# Side-chain substitutions in a minibinder against an Azospirillum response regulator

Target, a response regulator from Azospirillum (possibly a single domain of it): MPIHVLLAEDEALVAMAVEDLLTDAGYRVTVARNGLEALDAFSRDPADLLVTDVRMPGLDGLGLTERLREMRPSLPVVVMTGHMLTSMVVVTPSAAKTTIFMKPVPSVQLLEAVEASLPREGDGALAAVEESAGHGRSEADTRH

Starting minibinder, 85 residues: MSKAARIVARYDELYLRVIIEMPNYKEAQKEFVKNIMELRKKVSLKEFLDYVRIMMELLKQFENEATKELLKMLEEIYEKYKKEQ

Modelled complex:
Amino acid sequence: MPIHVLLAEDEALVAMAVEDLLTDAGYRVTVARNGLEALDAFSRDPADLLVTDVRMPGLDGLGLTERLREMRPSLPVVVMTGHMLTSMVVVTPSAAKTTIFMKPVPSVQLLEAVEASLPREGDGALAAVEESAGHGRSEADTRH
Amino acid sequence: MSKAARIVARYDELYLRVIIEMPNYKEAQKEFVKNIMELRKKVSLKEFLDYVRIMMELLKQFENEATKELLKMLEEIYEKYKKEQ
């Protein structure tokens, strides 16, 4: 059974490119055009991982993350943002991993983040702590 | 030409088109090359060489200094790994 990724992205070309990349890597992908569609899609067909843009009309990516984690507290999330909100990106402490990228994200970094975020992150992996280590956009090896 | 290489290159074209317009494109190019070298670890040698060739062909379509320098770096990478076949 392939790992199910929910992709929340409102730019069609970007969504298609990310979907193709992840599908070729062996993931099952559901695409949503905004946060409200993503929330609805997750309720009908829960995903193992969320890939989301931050800025979307209606429910934004951080709000979407909070809502989905109410249903699945351990849901890993990869955030792609047009503006890095390094000091302002706050996630509830949890076992769930949050990885944050400045767009554009190179294919290798996106694939590594998705792979690294899969369910082997134990309960003590606080996503905010990992993101606050002062790293730029190289999340696969957070050693800046 | 391998399917995986085409898919990854199509995705990375989005990345490339942004970084060649950046004021700090030299730093962005170094990061791109670093990511290409990481890709080598995840795909076969044939897939890697196909990917690099596709990116070189894409870069030849642009006519600016940013793409010429990056193209030279990719040509060096291509020749290095072609010898490992």

The site comprises a target helix bearing A17, V18, D20, L21 and D24, a loop containing P104, V105 and P106, and the helix that follows from S107. Binder helix 1 lies against the first helix and the loop, while binder helix 2 reaches target P106, V108, Q109, E112 and E115. All structures and effects on binding are computational predictions rather than measurements.

Each variant is built on, and compared with, the best design so far, called the reference.

## The target loop and the helix that follows it

The first variant combines A28L and E38L in binder helix 2 and is predicted to be advantageous. Binder A28 has no stable contact, whereas L28 rests against target P104. Binder L38 keeps the packing that E38 makes with target V108 and removes a negative charge from beside target E112. Added nonpolar contact and reduced repulsion are both plausible causes, but their contributions cannot be separated. Both substitutions enter the reference.

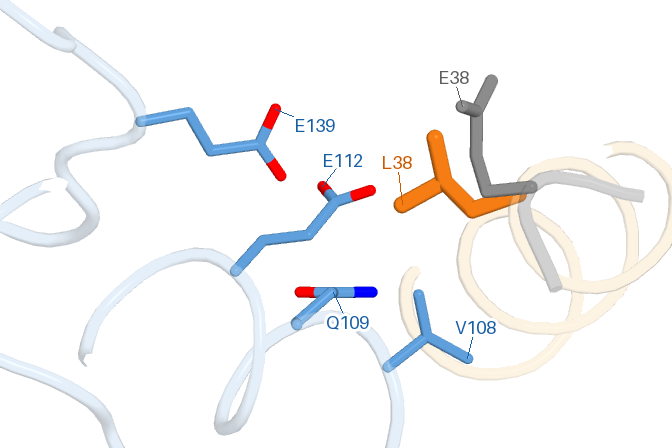
The E38L substitution, with the old side chain in gray, the new one in orange and target residues, including V108, Q109 and E112, in blue. These views use one predicted model apiece and draw its polar contacts as dashes; some don't hold up in repeat predictions, and the text doesn't count them.

Pairing A4Y with D12Q in helix 1 is predicted to be severely damaging. In the reference, binder A4 only grazes target D24, while binder D12 hydrogen-bonds to both the backbone and the side chain of target S107. The variant has no reliably modelled binding mode, and either enlarged side chain could be responsible. Neither is kept.

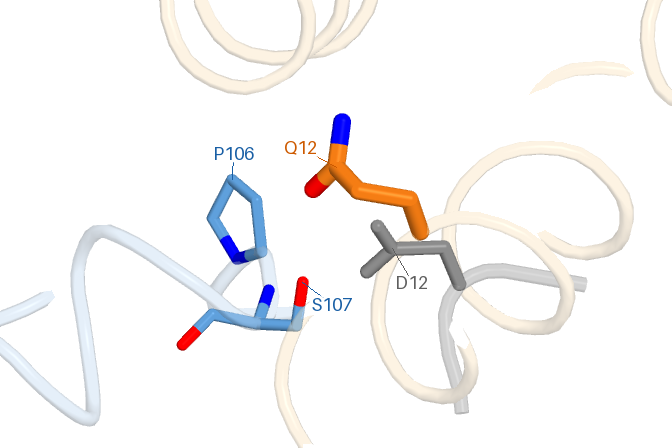
D12Q, laid onto the earlier design's pose, beside target P106 and S107.

E31Q, in helix 2, is predicted to be advantageous and is carried forward. Binder Q31 retains the backbone hydrogen bond of E31 with target Q109, adds a further hydrogen bond to that residue and lies against target P106. Binder N35 also gains a bond to the target Q109 backbone, although helix 1 loses some packing. An amide can both donate and accept hydrogen bonds, which may suit this uncharged patch better than a carboxylate does.

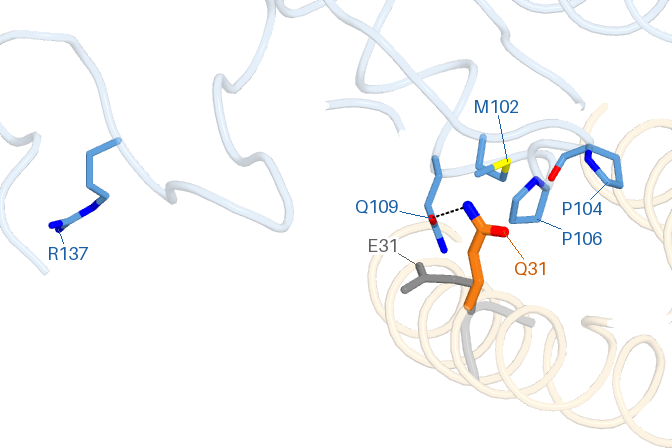
E31Q with nearby target residues, including P104, P106 and Q109.

For D12S in helix 1, the predicted effect is strongly damaging, so aspartate stays. The complex can no longer be placed with confidence. Serine is shorter and neutral, and probably cannot reproduce the bonds from binder D12 to the backbone and hydroxyl of target S107.

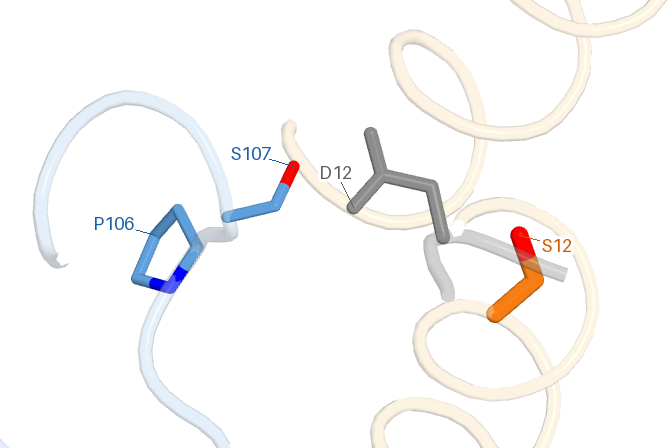
D12S next to target P106 and S107.

The helix 2 substitution K34F is predicted to be tolerated, with essentially no change, and the reference keeps lysine. Neither side chain engages the target consistently, so the aromatic ring presumably has no surface to bury against.

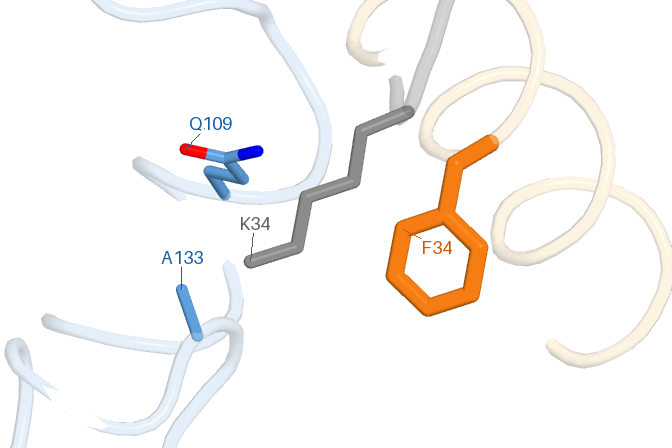
K34F with target Q109 and A133.

## The centre of the site and its flanks

Y11N, in helix 1, is predicted to be highly damaging and is dropped. Binder Y11 spans the site, contacting target A17, V18 and L21 on one side and P106, S107 and L110 on the other, and it hydrogen-bonds to the target V105 backbone. With asparagine, no dependable arrangement emerges. A small polar amide likely leaves this largely nonpolar space unfilled.

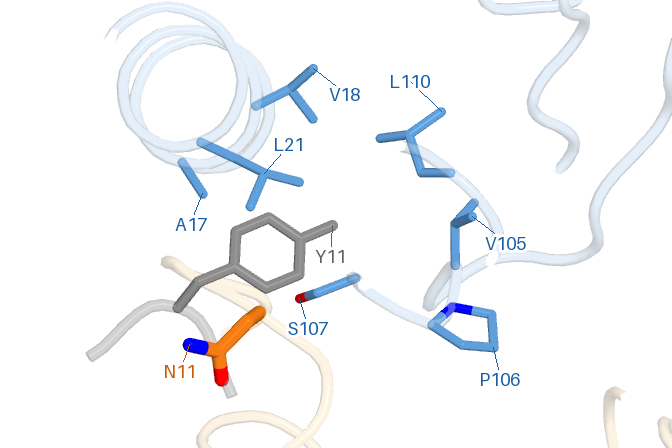
Y11N among target A17, V18, L21, V105, P106, S107 and L110.

A variant carrying I7T and Y11W, both in helix 1, is predicted to be severely damaging. Binder I7 normally lies across target D20, L21 and D24, one helical turn from the tyrosine. The variant's position on the target is uncertain, so contacts cannot show which substitution is responsible. The reference stands.

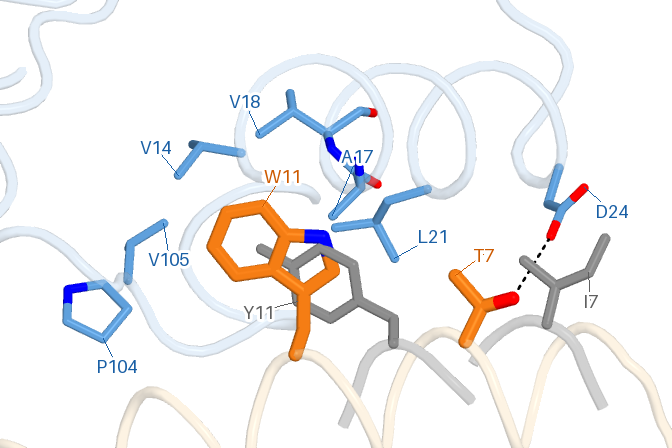
Y11W and I7T, with target residues including A17, V18, L21, D24 and V105.

Combining I7F with Y11W is also predicted to be strongly damaging, and the pair is discarded. Again there is no trustworthy model of the complex. Tryptophan is common to both variants, which suggests that its bulkier ring, lacking the hydroxyl, fits the tyrosine's space poorly, although Y11W is not examined alone.

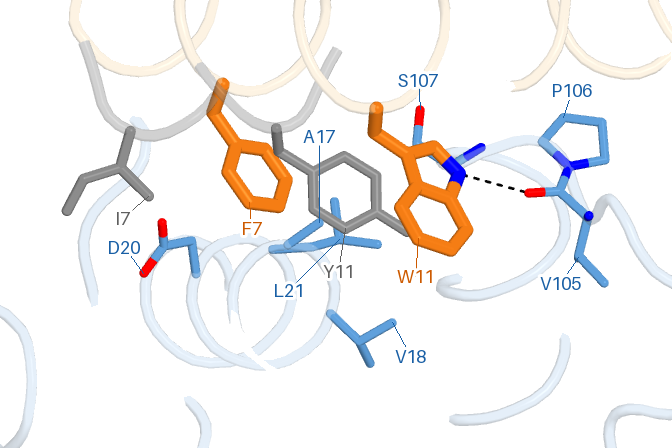
Y11W and I7F, with target residues including A17, D20, L21 and V105.

D12N is predicted to be very damaging, leaving the reference unchanged. Asparagine nearly matches aspartate in shape, yet it yields no reliable binding mode. Target S107 begins a helix, where exposed backbone NH groups generally favor a nearby negative charge. Together with D12S, this suggests that binder position 12 depends on the carboxylate itself.

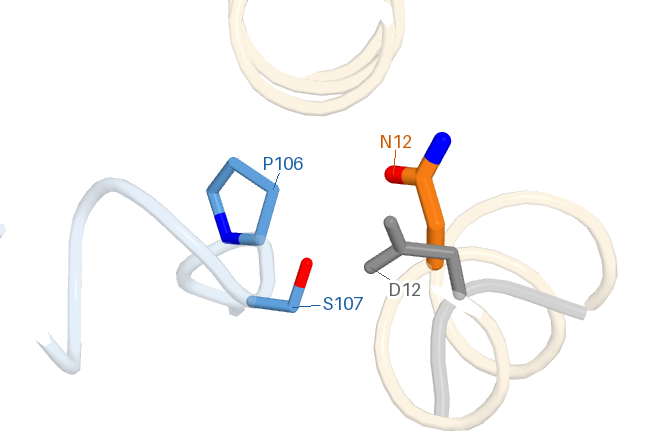
D12N, superimposed on the earlier design's pose, with target P106 and S107.

Together, A4L in helix 1 and L39I in helix 2 are predicted to be severely damaging, and neither is retained. In the reference, binder A4 sits at the edge of target D24 and binder L39 touches target V108, but the variant cannot be positioned reliably. Crowding at position 4 would also fit the earlier variant containing A4Y. Altered branching at position 39 is equally possible.

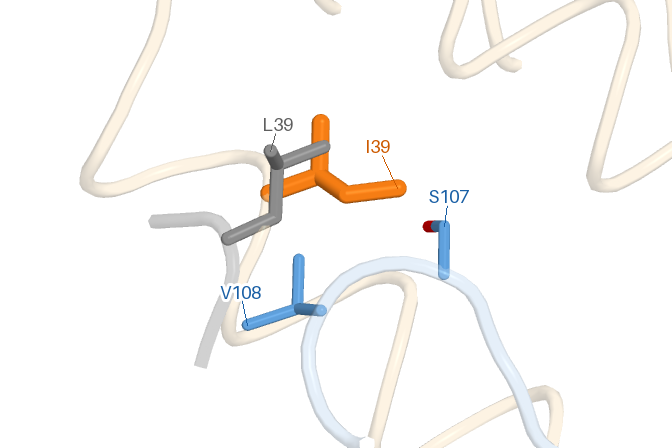
L39I beside target S107 and V108.

## Binder helix 1 along the target helix and loop

The substitution V8I is predicted to be advantageous and joins the reference. Both valine and isoleucine make only glancing contact with target L21 and S107, so the contacts do not explain the gain. Isoleucine's extra nonpolar surface or somewhat greater helix propensity may contribute.

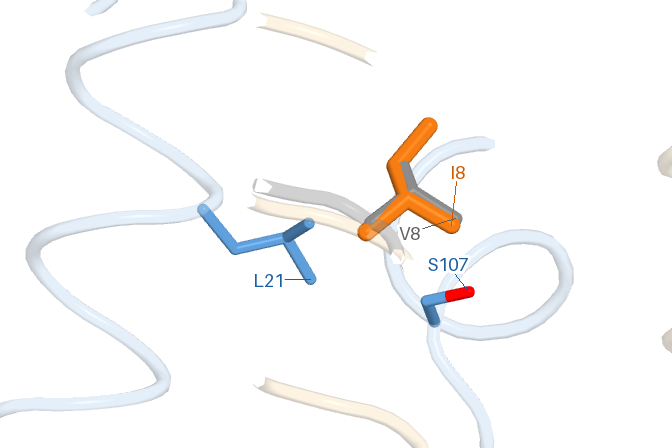
V8I near target L21 and S107.

With Y11H, the predicted effect is damaging, and tyrosine remains. Binder H11 preserves the hydrogen bond to the target V105 backbone and still meets target L21 and S107, but packing with target A17, V18, V105, P106 and L110 disappears. A new contact between binder Y25 and target M84 does not make up the difference. The hydrogen bond thus appears insufficient without the larger ring.

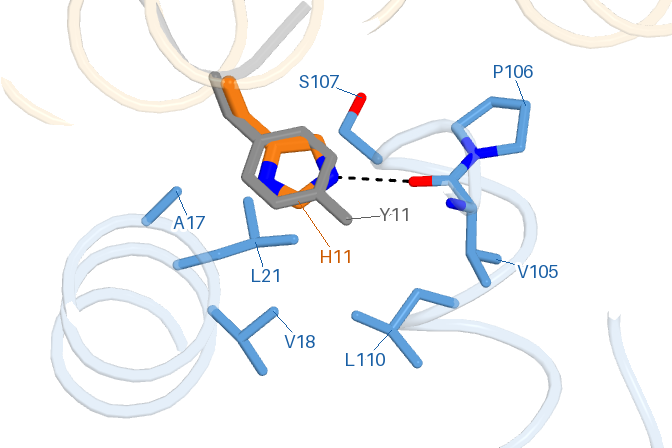
Y11H surrounded by target A17, V18, L21, V105, P106, S107 and L110.

On its own, I7T is predicted to be strongly advantageous, and this variant becomes the reference. Binder T7 gives up the isoleucine's contact with target L21, stays against target D20 and D24, and forms a hydrogen bond to D24. Binder K3 gains a salt bridge with target D24 and binder I8 now reaches target L111, while binder V18 loses contact with target P104. A small hydroxyl-bearing side chain plausibly suits this acidic edge better than a hydrocarbon. The result also points to Y11W as the harmful partner in the earlier pairing with I7T, though that variant lacks V8I.

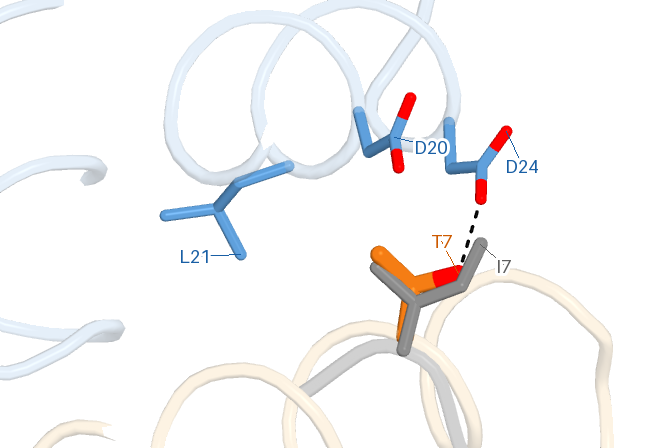
I7T against target D20, L21 and D24.

Y11V is predicted to be highly damaging and is not adopted. Binder V11 still touches target A17, L21 and S107, but it loses target V18 and P106 and the hydrogen bond to the V105 backbone. Nonpolar character alone seems inadequate without the tyrosine's reach and hydroxyl.

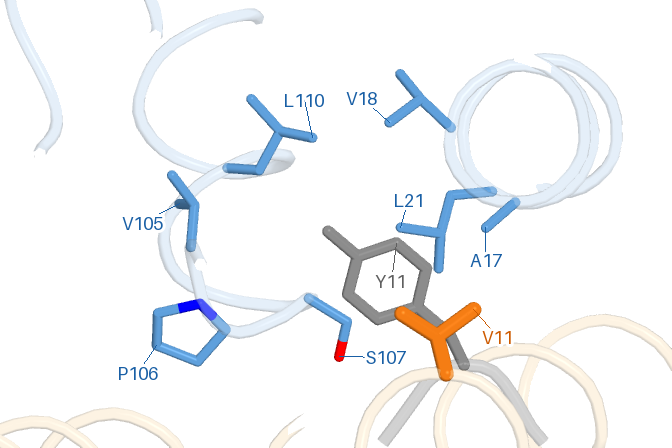
Y11V with target A17, V18, L21, V105, P106, S107 and L110.

One turn further along, Y15L is predicted to be strongly damaging, so the reference keeps Y15. Leucine covers the same target residues as tyrosine, P104, V105 and P106, and binder L28 regains contact with target P104. The contacts therefore do not account for the loss. A flat aromatic ring may match the proline-containing loop more closely than a branched side chain.

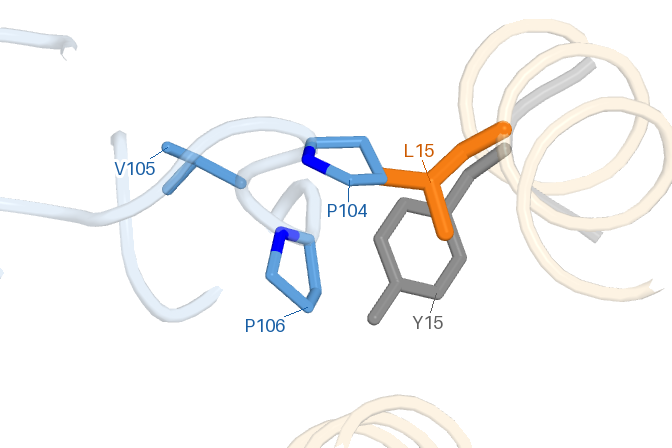
Y15L beside target P104, V105 and P106.

## Binder helix 2 and the centre of the site

In helix 2, Q31N is predicted to be tolerated, with no clear gain or loss, and glutamine is kept. Binder N31 maintains the hydrogen bonding with target Q109 but no longer rests on target P106. This suggests that the amide's bonding matters more here than side-chain length.

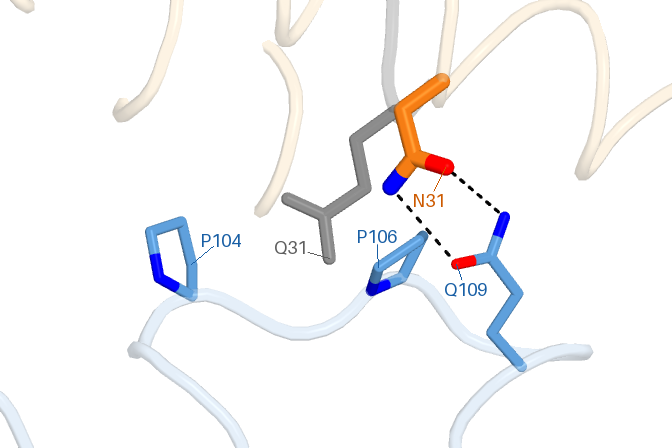
Q31N with target P104, P106 and Q109.

The helix 1 substitution Y11Q is predicted to be severely damaging and is set aside. As with asparagine, the binder finds no well-defined placement. Glutamine is longer, but a flexible polar chain probably cannot replace a ring seated between target L21 and P106.

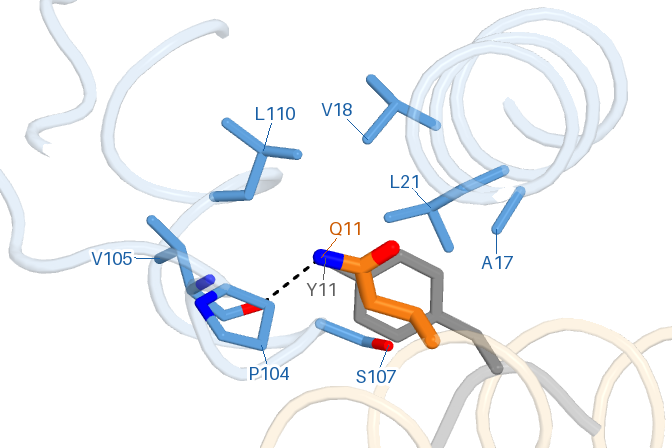
Y11Q among target residues including A17, V18, L21, V105 and S107.

For K42Y in helix 2, the predicted effect is very damaging, and lysine is retained. Binder K42 runs alongside target V108 and E112 and forms a salt bridge with E112, whereas the variant gives no credible model of the complex. Tyrosine removes the complementary charge and adds a rigid ring, either of which could explain the result.

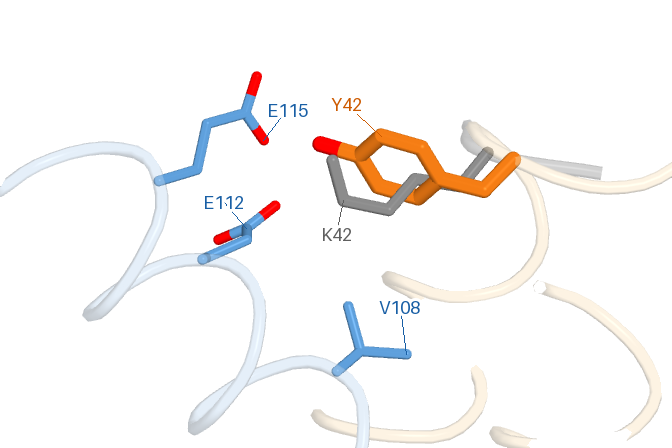
K42Y, placed on the earlier design's pose, with target V108, E112 and E115.

## The interface as a whole

The best design carries I7T, V8I, A28L, E31Q and E38L. Its interface is modelled with confidence, and it is predicted to bind far better than the starting design.

Final sequence: MSKAARTIARYDELYLRVIIEMPNYKELQKQFVKNIMLLRKKVSLKEFLDYVRIMMELLKQFENEATKELLKMLEEIYEKYKKEQ

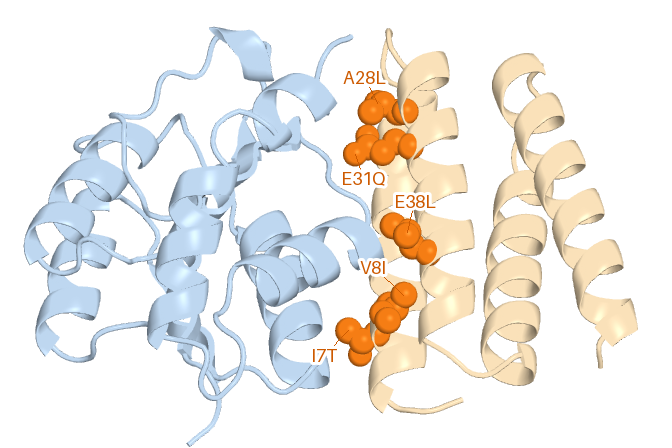
The final complex, with the target in pale blue, the binder in pale orange and side chains that differ from the start as orange spheres.

The predictions favor a core of binder Y11, D12 and Y15 on helix 1. Position 11 calls for a tyrosine that fills the space between the target helix and loop and bonds to the target V105 backbone. Position 12 calls for an aspartate at target S107, and position 15 fares much better with tyrosine than with leucine over target P104 to P106.

Around this core, the favored side chains match the local chemistry. Binder T7 and K3 offer a hydroxyl and a positive charge to target D24, and binder K42 pairs with target E112. Amides at binder positions 31 and 35 bond to the start of the target helix, from S107 to Q109. Nonpolar binder I8 meets target L111, binder M22 meets target P104, and binder L38 and L39 cover target V108. Binder L28 makes no steady contact in the final model, and position 34 appears indifferent to the one change tried.

The predictions argue against replacing binder Y11, D12, Y15 or K42, even by a change as conservative as D12N. More tentatively, because the evidence comes from paired substitutions, they disfavor bulk at binder position 4 and an acidic residue at binder position 38, next to target E112.